The target is the Phage-Barnase-EndoU-ColicinE5/D-RelE like nuclease 3 domain-containing protein.

Target sequence, possibly a single domain: MLMRPKRIISHEFESIFNGNIILDYDIEQKLNNKHKVYKEDLLDVISDPYLIVMRATQKSPINTSRITSSGIVYEILCESESNRVMFVVGRLFKDGNLFIITAYWANNSLAAFYYQESEALRNE

Starting nanobody, numbered sequentially along the chain: EVQLAESGGGLVEPGGSLRLSCAASGRTSDIISMGWGRQAPGKQRELVATILGEELIYYVDSVKGRFTISRDNAKNTVYLQMNSLKPEDTAVYYCNAHTVDLDGDKQDSWGQGTQVTVSS

Co-folded model of the target and the binder:
Amino acid sequence: MLMRPKRIISHEFESIFNGNIILDYDIEQKLNNKHKVYKEDLLDVISDPYLIVMRATQKSPINTSRITSSGIVYEILCESESNRVMFVVGRLFKDGNLFIITAYWANNSLAAFYYQESEALRNE
Amino acid sequence: EVQLAESGGGLVEPGGSLRLSCAASGRTSDIISMGWGRQAPGKQRELVATILGEELIYYVDSVKGRFTISRDNAKNTVYLQMNSLKPEDTAVYYCNAHTVDLDGDKQDSWGQGTQVTVSS
């Protein structure tokens, strides 16, 4: 078994992330229209203390197509205050800003992962 | 686009075992999770087991300890080993893949299904 990122790269992410989200206009329009995800939803989920954060793998098409020397792509599962699970893909830059690549409401399998893993975090 | 081909279903006695396989083809680099759902007659499809990434595994409570999901990433294939089968496991089992493309667009893909029947 090779060393790999797991849901618990939260220390790495938390040590860099400054709380600021970058949401470009074109991406925001796509999220609103296709995914029914709004900026307010993204701001809502960022306060979730039980974020499940995974470093995107080398084989992820998003990671391979958008890697720069200044940022790392993370895959994030989080719960909104309305108790809906969101899957967020973002690039974390060294200045702590998170550039949103995409976000969408999780399907049943991703939501199940969130609840399973967040329960583990709550019981630590 | 990702295509999914299931195999391994059949008729088995209670307490028996079956192993399901699902091979993914097409744009398999877009896959972030693979797994299995099932649908019994007259019921809605339910999640059974899924793998996110390489090692995060989920099982529905009704199959914990009896079913084991595994993945061969080199072959883009996921397996479901089903032991101690019960009549209530009778269903069509569907392979699922969740994908995200280069533009961040998501898709859920489902196979055609394979019938599992547990009956004496």

All structures and binding effects here are computed predictions, not measurements.

The first candidate swaps T to Q at position 50 and E to A at 55 in CDR2, plus D to N at 101 and L to N at 102 in CDR3. Predicted affinity is about unchanged. Q50 keeps threonine's contact with target F113 but leaves S109. N102 gives up leucine's fit against target P61 and its backbone hydrogen bond to R66, while positions 55 and 101 had little contact to lose. New contacts with target E117 and W105 may compensate. The starting design remains the incumbent, the best so far.

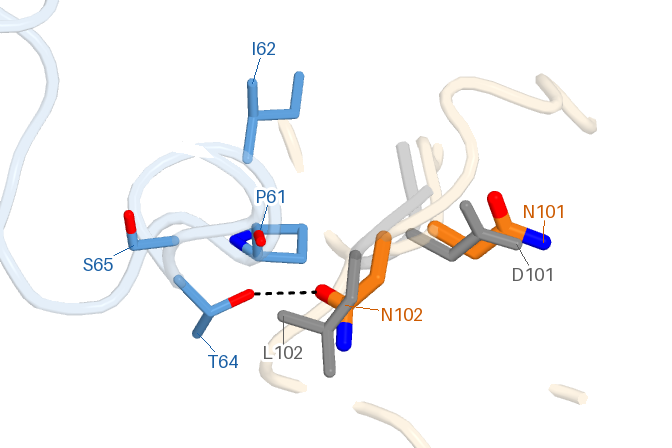
L to N at 102 and D to N at 101 near target P61, I62 and T64, with old side chains gray, new ones orange and target residues blue. Only one of the repeated predictions is pictured each time, with dashes for its possible hydrogen bonds; only those that persist from model to model count as bonds in the text.

Swapping S to Y at position 29 in CDR1 and H to Y at 98 in CDR3 is predicted to diminish binding. S29 only grazes the target, but H98 hydrogen-bonds to target Y104 and N107 and rests against L110. Tyrosine may be too large there, though the candidate has no reliable modelled pose to check.

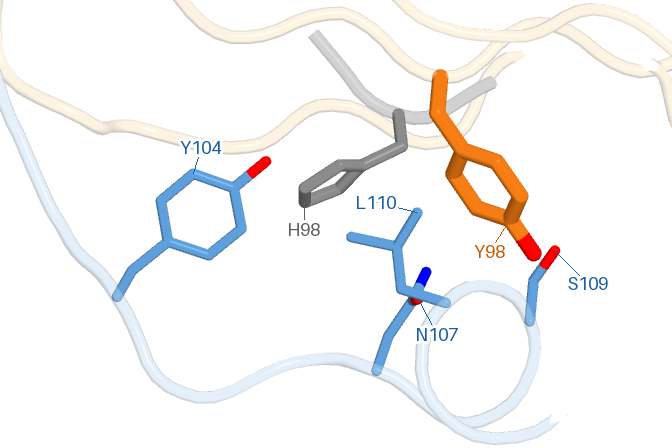
H to Y at 98, with target Y104, N107 and L110.

With S to Y at position 29 and L to V at 56, the nanobody is predicted to bind much worse. Its L56 lies against target M54 and F113, a hydrophobic patch that the shorter valine may not reach. The placement is uncertain, and the tyrosine could share the blame.

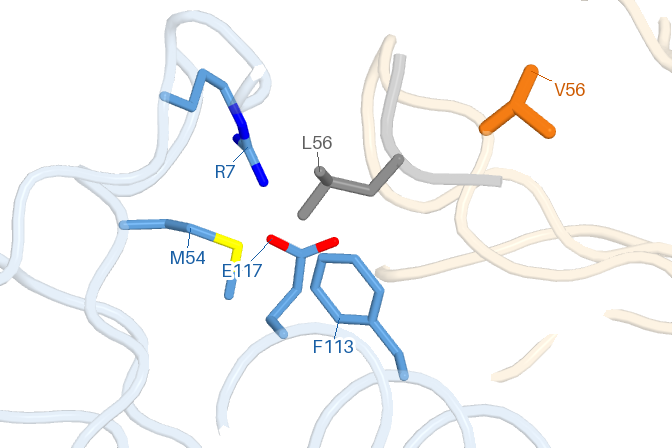
L to V at 56, with target M54, F113 and E117.

On its own, T to I at position 50 is predicted to impair binding. T50 sits against target S109 and F113, and isoleucine replaces its hydroxyl with extra hydrocarbon. No dependable pose emerges, but since the larger glutamine was tolerated, lost polarity seems a likelier cause than size alone.

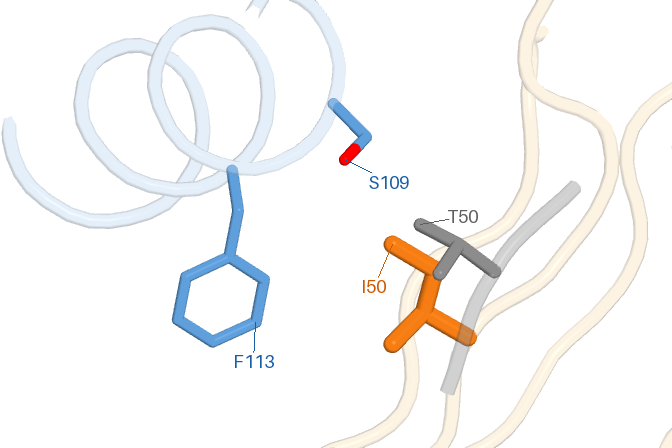
T to I at 50, with target S109 and F113.

Next door, I to T at position 51 leaves predicted binding much the same. Either side chain only brushes target F113, so little is at stake.

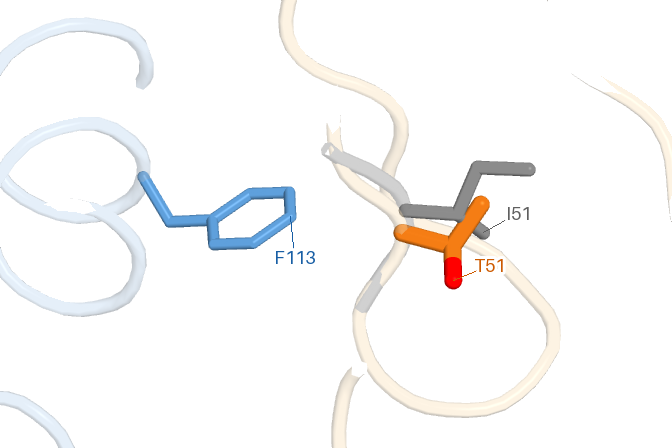
I to T at 51, with target F113.

The next candidate combines L to G at position 52, Y to R at 59, V to I at 100 and D to Y at 108. Predicted affinity is far lower, and the pose is unresolved. Glycine removes a leucine that touches target M54, L110 and F113, while tyrosine replaces an aspartate hydrogen-bonded to target N107. Both look costlier than the swaps at peripheral Y59 or at V100, beside target I62 and Y104, but the effects can't be separated.

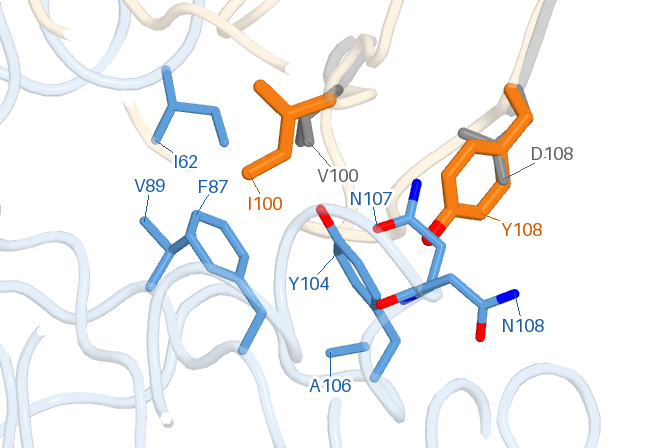
V to I at 100 and D to Y at 108, overlaid on the earlier pose, with target I62, Y104 and N107.

Pairing S to P at position 33 with E to Y at 54 is predicted to diminish binding sharply. Binder S33 only skims target S109 and E54 has no stable partner, so the old contacts don't explain it, and the new pose is unreliable. Proline might distort the end of CDR1.

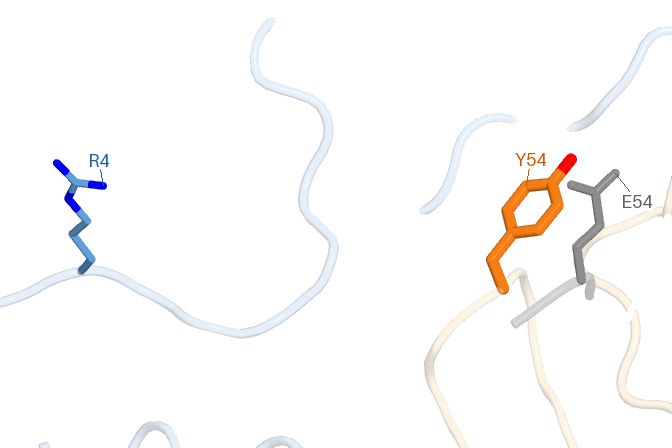
E to Y at 54, with target R4.

With I to D at position 32, E to S at 54, V to Y at 100 and D to R at 105, predicted binding is again much worse. There is no trustworthy pose, but two swaps look chemically unfavorable. Aspartate puts a charge where binder I32 meets the ring of target F87, and arginine reverses the charge that lets binder D105 form salt bridges with target K30 and K34.

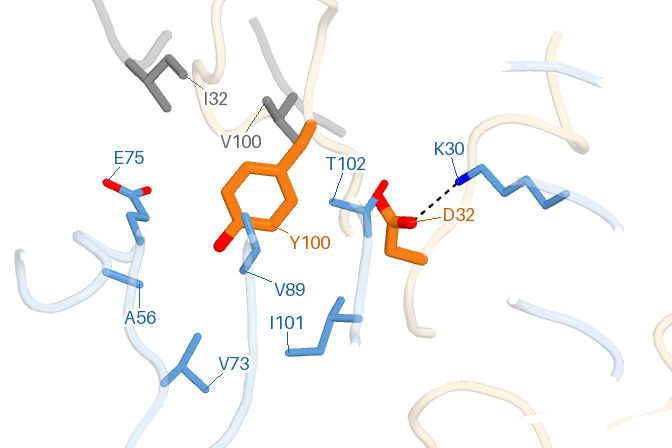
V to Y at 100 and I to D at 32, with target E75, V89, I101 and T102.

Together, T to F at position 50 and D to H at 108 are predicted to impair binding severely. Phenylalanine brings nonpolar bulk to target S109, as isoleucine did, and histidine may not preserve the hydrogen bond to target N107. Without a credible pose, both remain guesses.

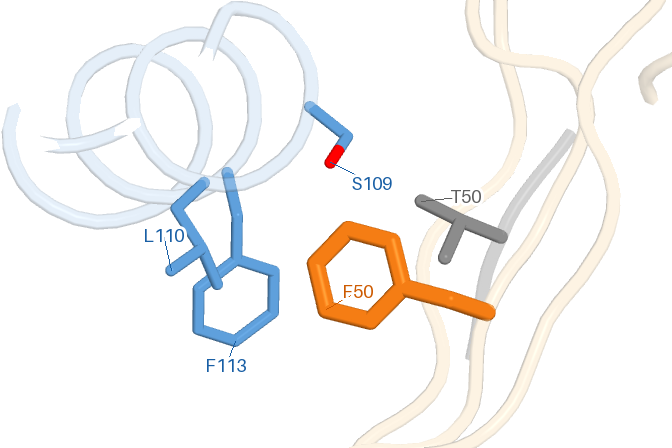
T to F at 50, with target S109, L110 and F113.

Swapping H to G at position 98 and G to L at 104 gives far lower predicted affinity and an uncertain placement. Glycine strips away the side chain contacting target Y104, N107 and L110, and loosens the backbone. Leucine adds bulk where binder G104 makes a backbone hydrogen bond to target T102. This pair alone can't show which matters.

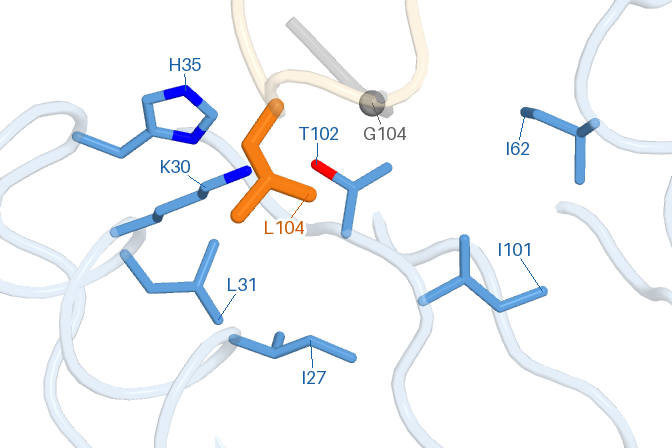
G to L at 104, with target K30, H35 and T102.

A candidate with S to Q at position 29 and D to V at 108 is predicted to bind far worse, with no convincing pose. S29 is marginal, whereas valine's side chain cannot hydrogen-bond to target N107. Every replacement of binder D108 has accompanied a large predicted loss, though always alongside other swaps.

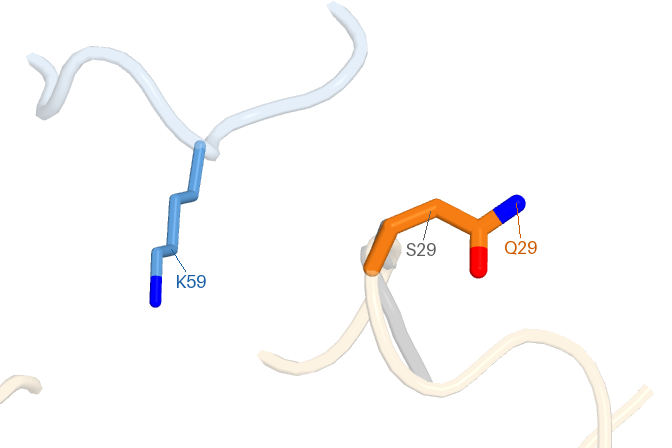
S to Q at 29, overlaid on the earlier pose, with target K59.

Combining S to T at position 33 with G to L at 104 is predicted to boost binding greatly. Binder L104 nestles against target K30 and T102, and its backbone hydrogen bond goes to H35 instead of T102. T33 lightly touches target L110 and F113 as well as S109. The salt bridge from binder D105 to target K30 is lost, but the added nonpolar contact plausibly outweighs it. Credit can't be divided, yet leucine can evidently fit at 104, which points to glycine at 98 as the earlier problem. This becomes the incumbent.

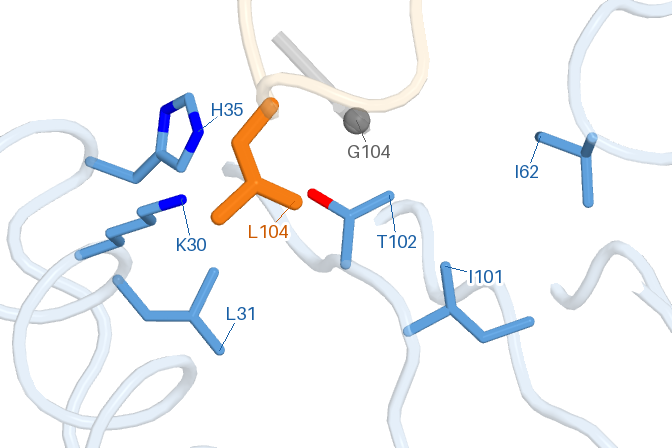
G to L at 104, with target K30, H35, I62 and T102.

On that background, K to P at position 106 is predicted to improve binding. Proline touches target H35 and Y104 just as lysine did, but its neighbors rearrange. Binder L104 lets go of target K30 and returns its backbone hydrogen bond to T102, while binder D105 regains the K30 salt bridge and hydrogen-bonds to H35. Proline may hold CDR3 in a more suitable shape, and it is carried forward.

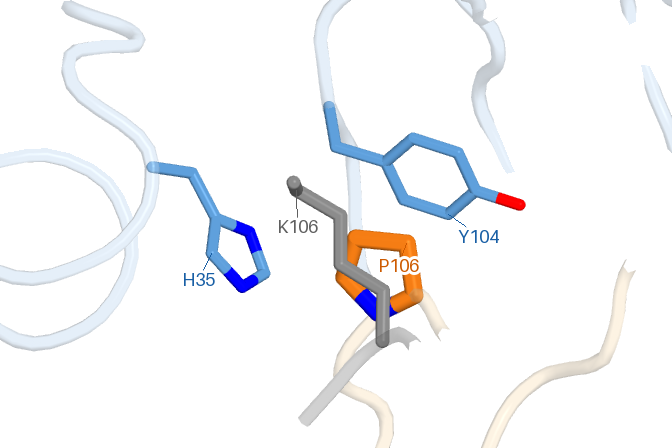
K to P at 106, with target H35 and Y104.

Next come S to F at position 29, D to K at 30, H to L at 98 and V to E at 100, and predicted affinity is higher. Binder K30 forms a salt bridge with target E75, where aspartate had only grazed P61. L98 keeps contact with target N107 and L110 without histidine's hydrogen bonds, and E100 now supplies a hydrogen bond to target Y104. Position 98 therefore seems to need suitable size more than polarity. F29 finds no lasting partner, while binder T50 gains a hydrogen bond to target S109. No swap is isolated, and all four enter the incumbent.

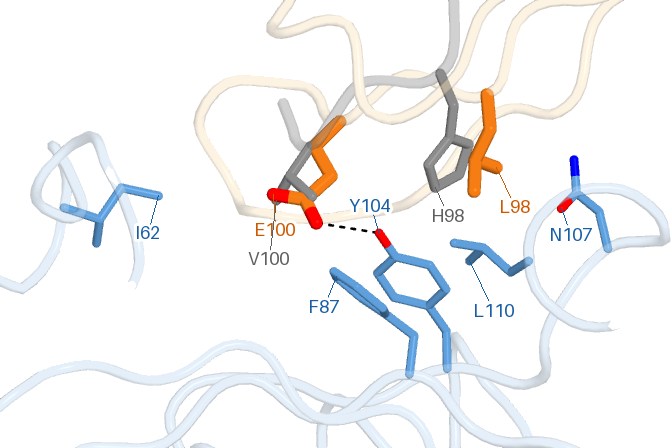
H to L at 98 and V to E at 100, with target Y104, N107 and L110.

Swapping K to L at position 30, T to K at 33, D to F at 103 and P to M at 106 is predicted to diminish binding greatly. The nanobody shifts. L30 trades the salt bridge to target E75 for contact with A56, Q58 and V89, and F103 loses the backbone hydrogen bond to target K30. K33 hydrogen-bonds to target S109, but binder T50 and N96 no longer do. M106 reaches target F87 and L110, apparently too little to offset those losses.

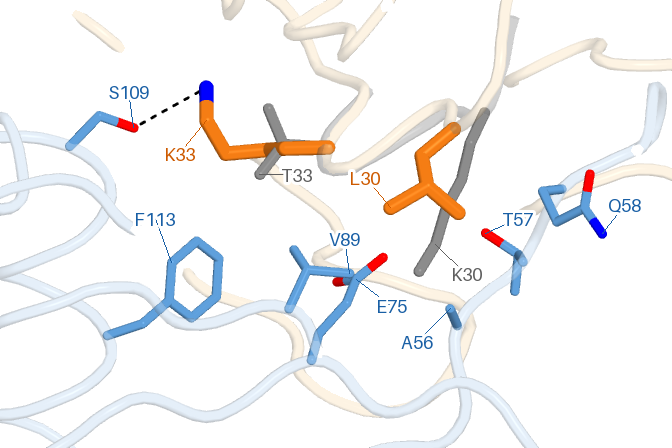
K to L at 30 and T to K at 33, with the old binder overlaid on the new pose, near target Q58, E75, V89 and S109.

Predicted binding hardly moves with I to M at position 51. Like isoleucine and threonine, methionine makes only glancing contact with target F113, and the incumbent stays.

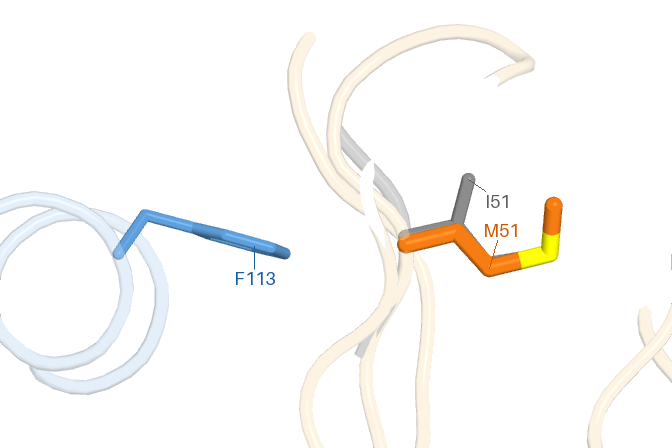
I to M at 51, with target F113.

With L to F at position 52 and E to V at 55, predicted affinity is about level. F52 keeps target M54 and F113 and adds L77, F87 and L110, while position 55 moves from target R7 to K6. Either the wider contact adds little, or losing an acid near those basic residues cancels it. Neither swap is kept.

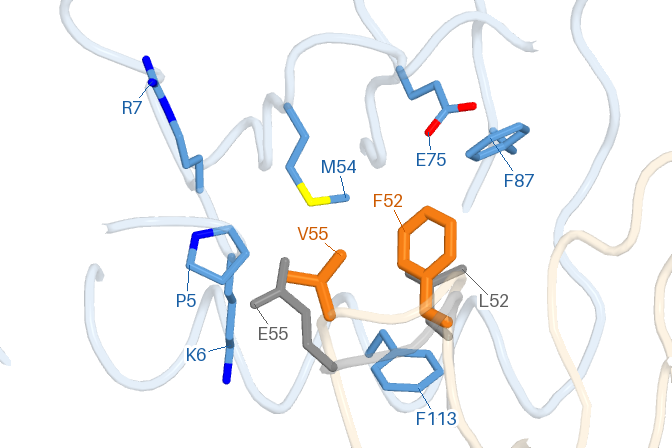
L to F at 52 and E to V at 55, with target K6, R7, M54, F87 and F113.

A candidate with T to Y at position 33, L to G at 56, Y to T at 58 and L to W at 102 is predicted to bind much worse. G56 loses target P5 and E117 and scarcely reaches F113, while T58 loses A112. Y33 adds a hydrogen bond to target N107 and W102 stays peripheral, but the pose moves and binder T50 leaves both S109 and F113. Thinning CDR2's hydrophobic face while enlarging position 33 probably unseats it.

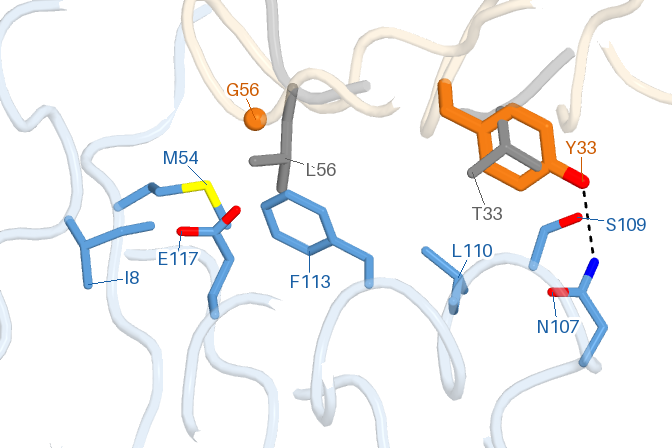
T to Y at 33 and L to G at 56, with target M54, N107, F113 and E117.

The best design overall is the incumbent with F29, K30, T33, L98, E100, L104 and P106, which is predicted to bind far better than the start and has a confidently modelled interface.

Final sequence: EVQLAESGGGLVEPGGSLRLSCAASGRTFKIITMGWGRQAPGKQRELVATILGEELIYYVDSVKGRFTISRDNAKNTVYLQMNSLKPEDTAVYYCNALTEDLDLDPQDSWGQGTQVTVSS

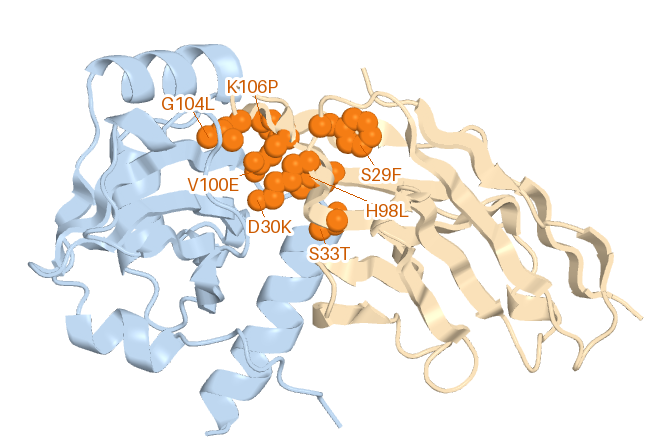
The final complex, with the target pale blue, the binder pale orange and side chains that differ from the start as orange spheres.

The predictions favor a binder that covers target M54, A112 and F113 with sizable hydrophobic side chains: leucine or phenylalanine at 52, leucine at 56 and tyrosine at 58, with I32 against target F87. Near target S109, they favor threonine at 33 and a polar residue at 50.

In CDR3, they favor a medium-sized residue such as leucine at 98, leucine at 104 against target I62 and T102, and proline at 106 against target H35 and Y104. The preferred polar pairings are binder D105 with target K30 and K34, binder E100 with target Y104, binder D108 with target N107, and binder K30 with target E75.

They argue against shrinking binder positions 52, 56, 58 or 98, putting nonpolar bulk at 50, placing proline or large residues at 33, and giving up D105 or D108. Most of those warnings come from combined swaps, so they are less certain than the single-swap results at 50 and 106.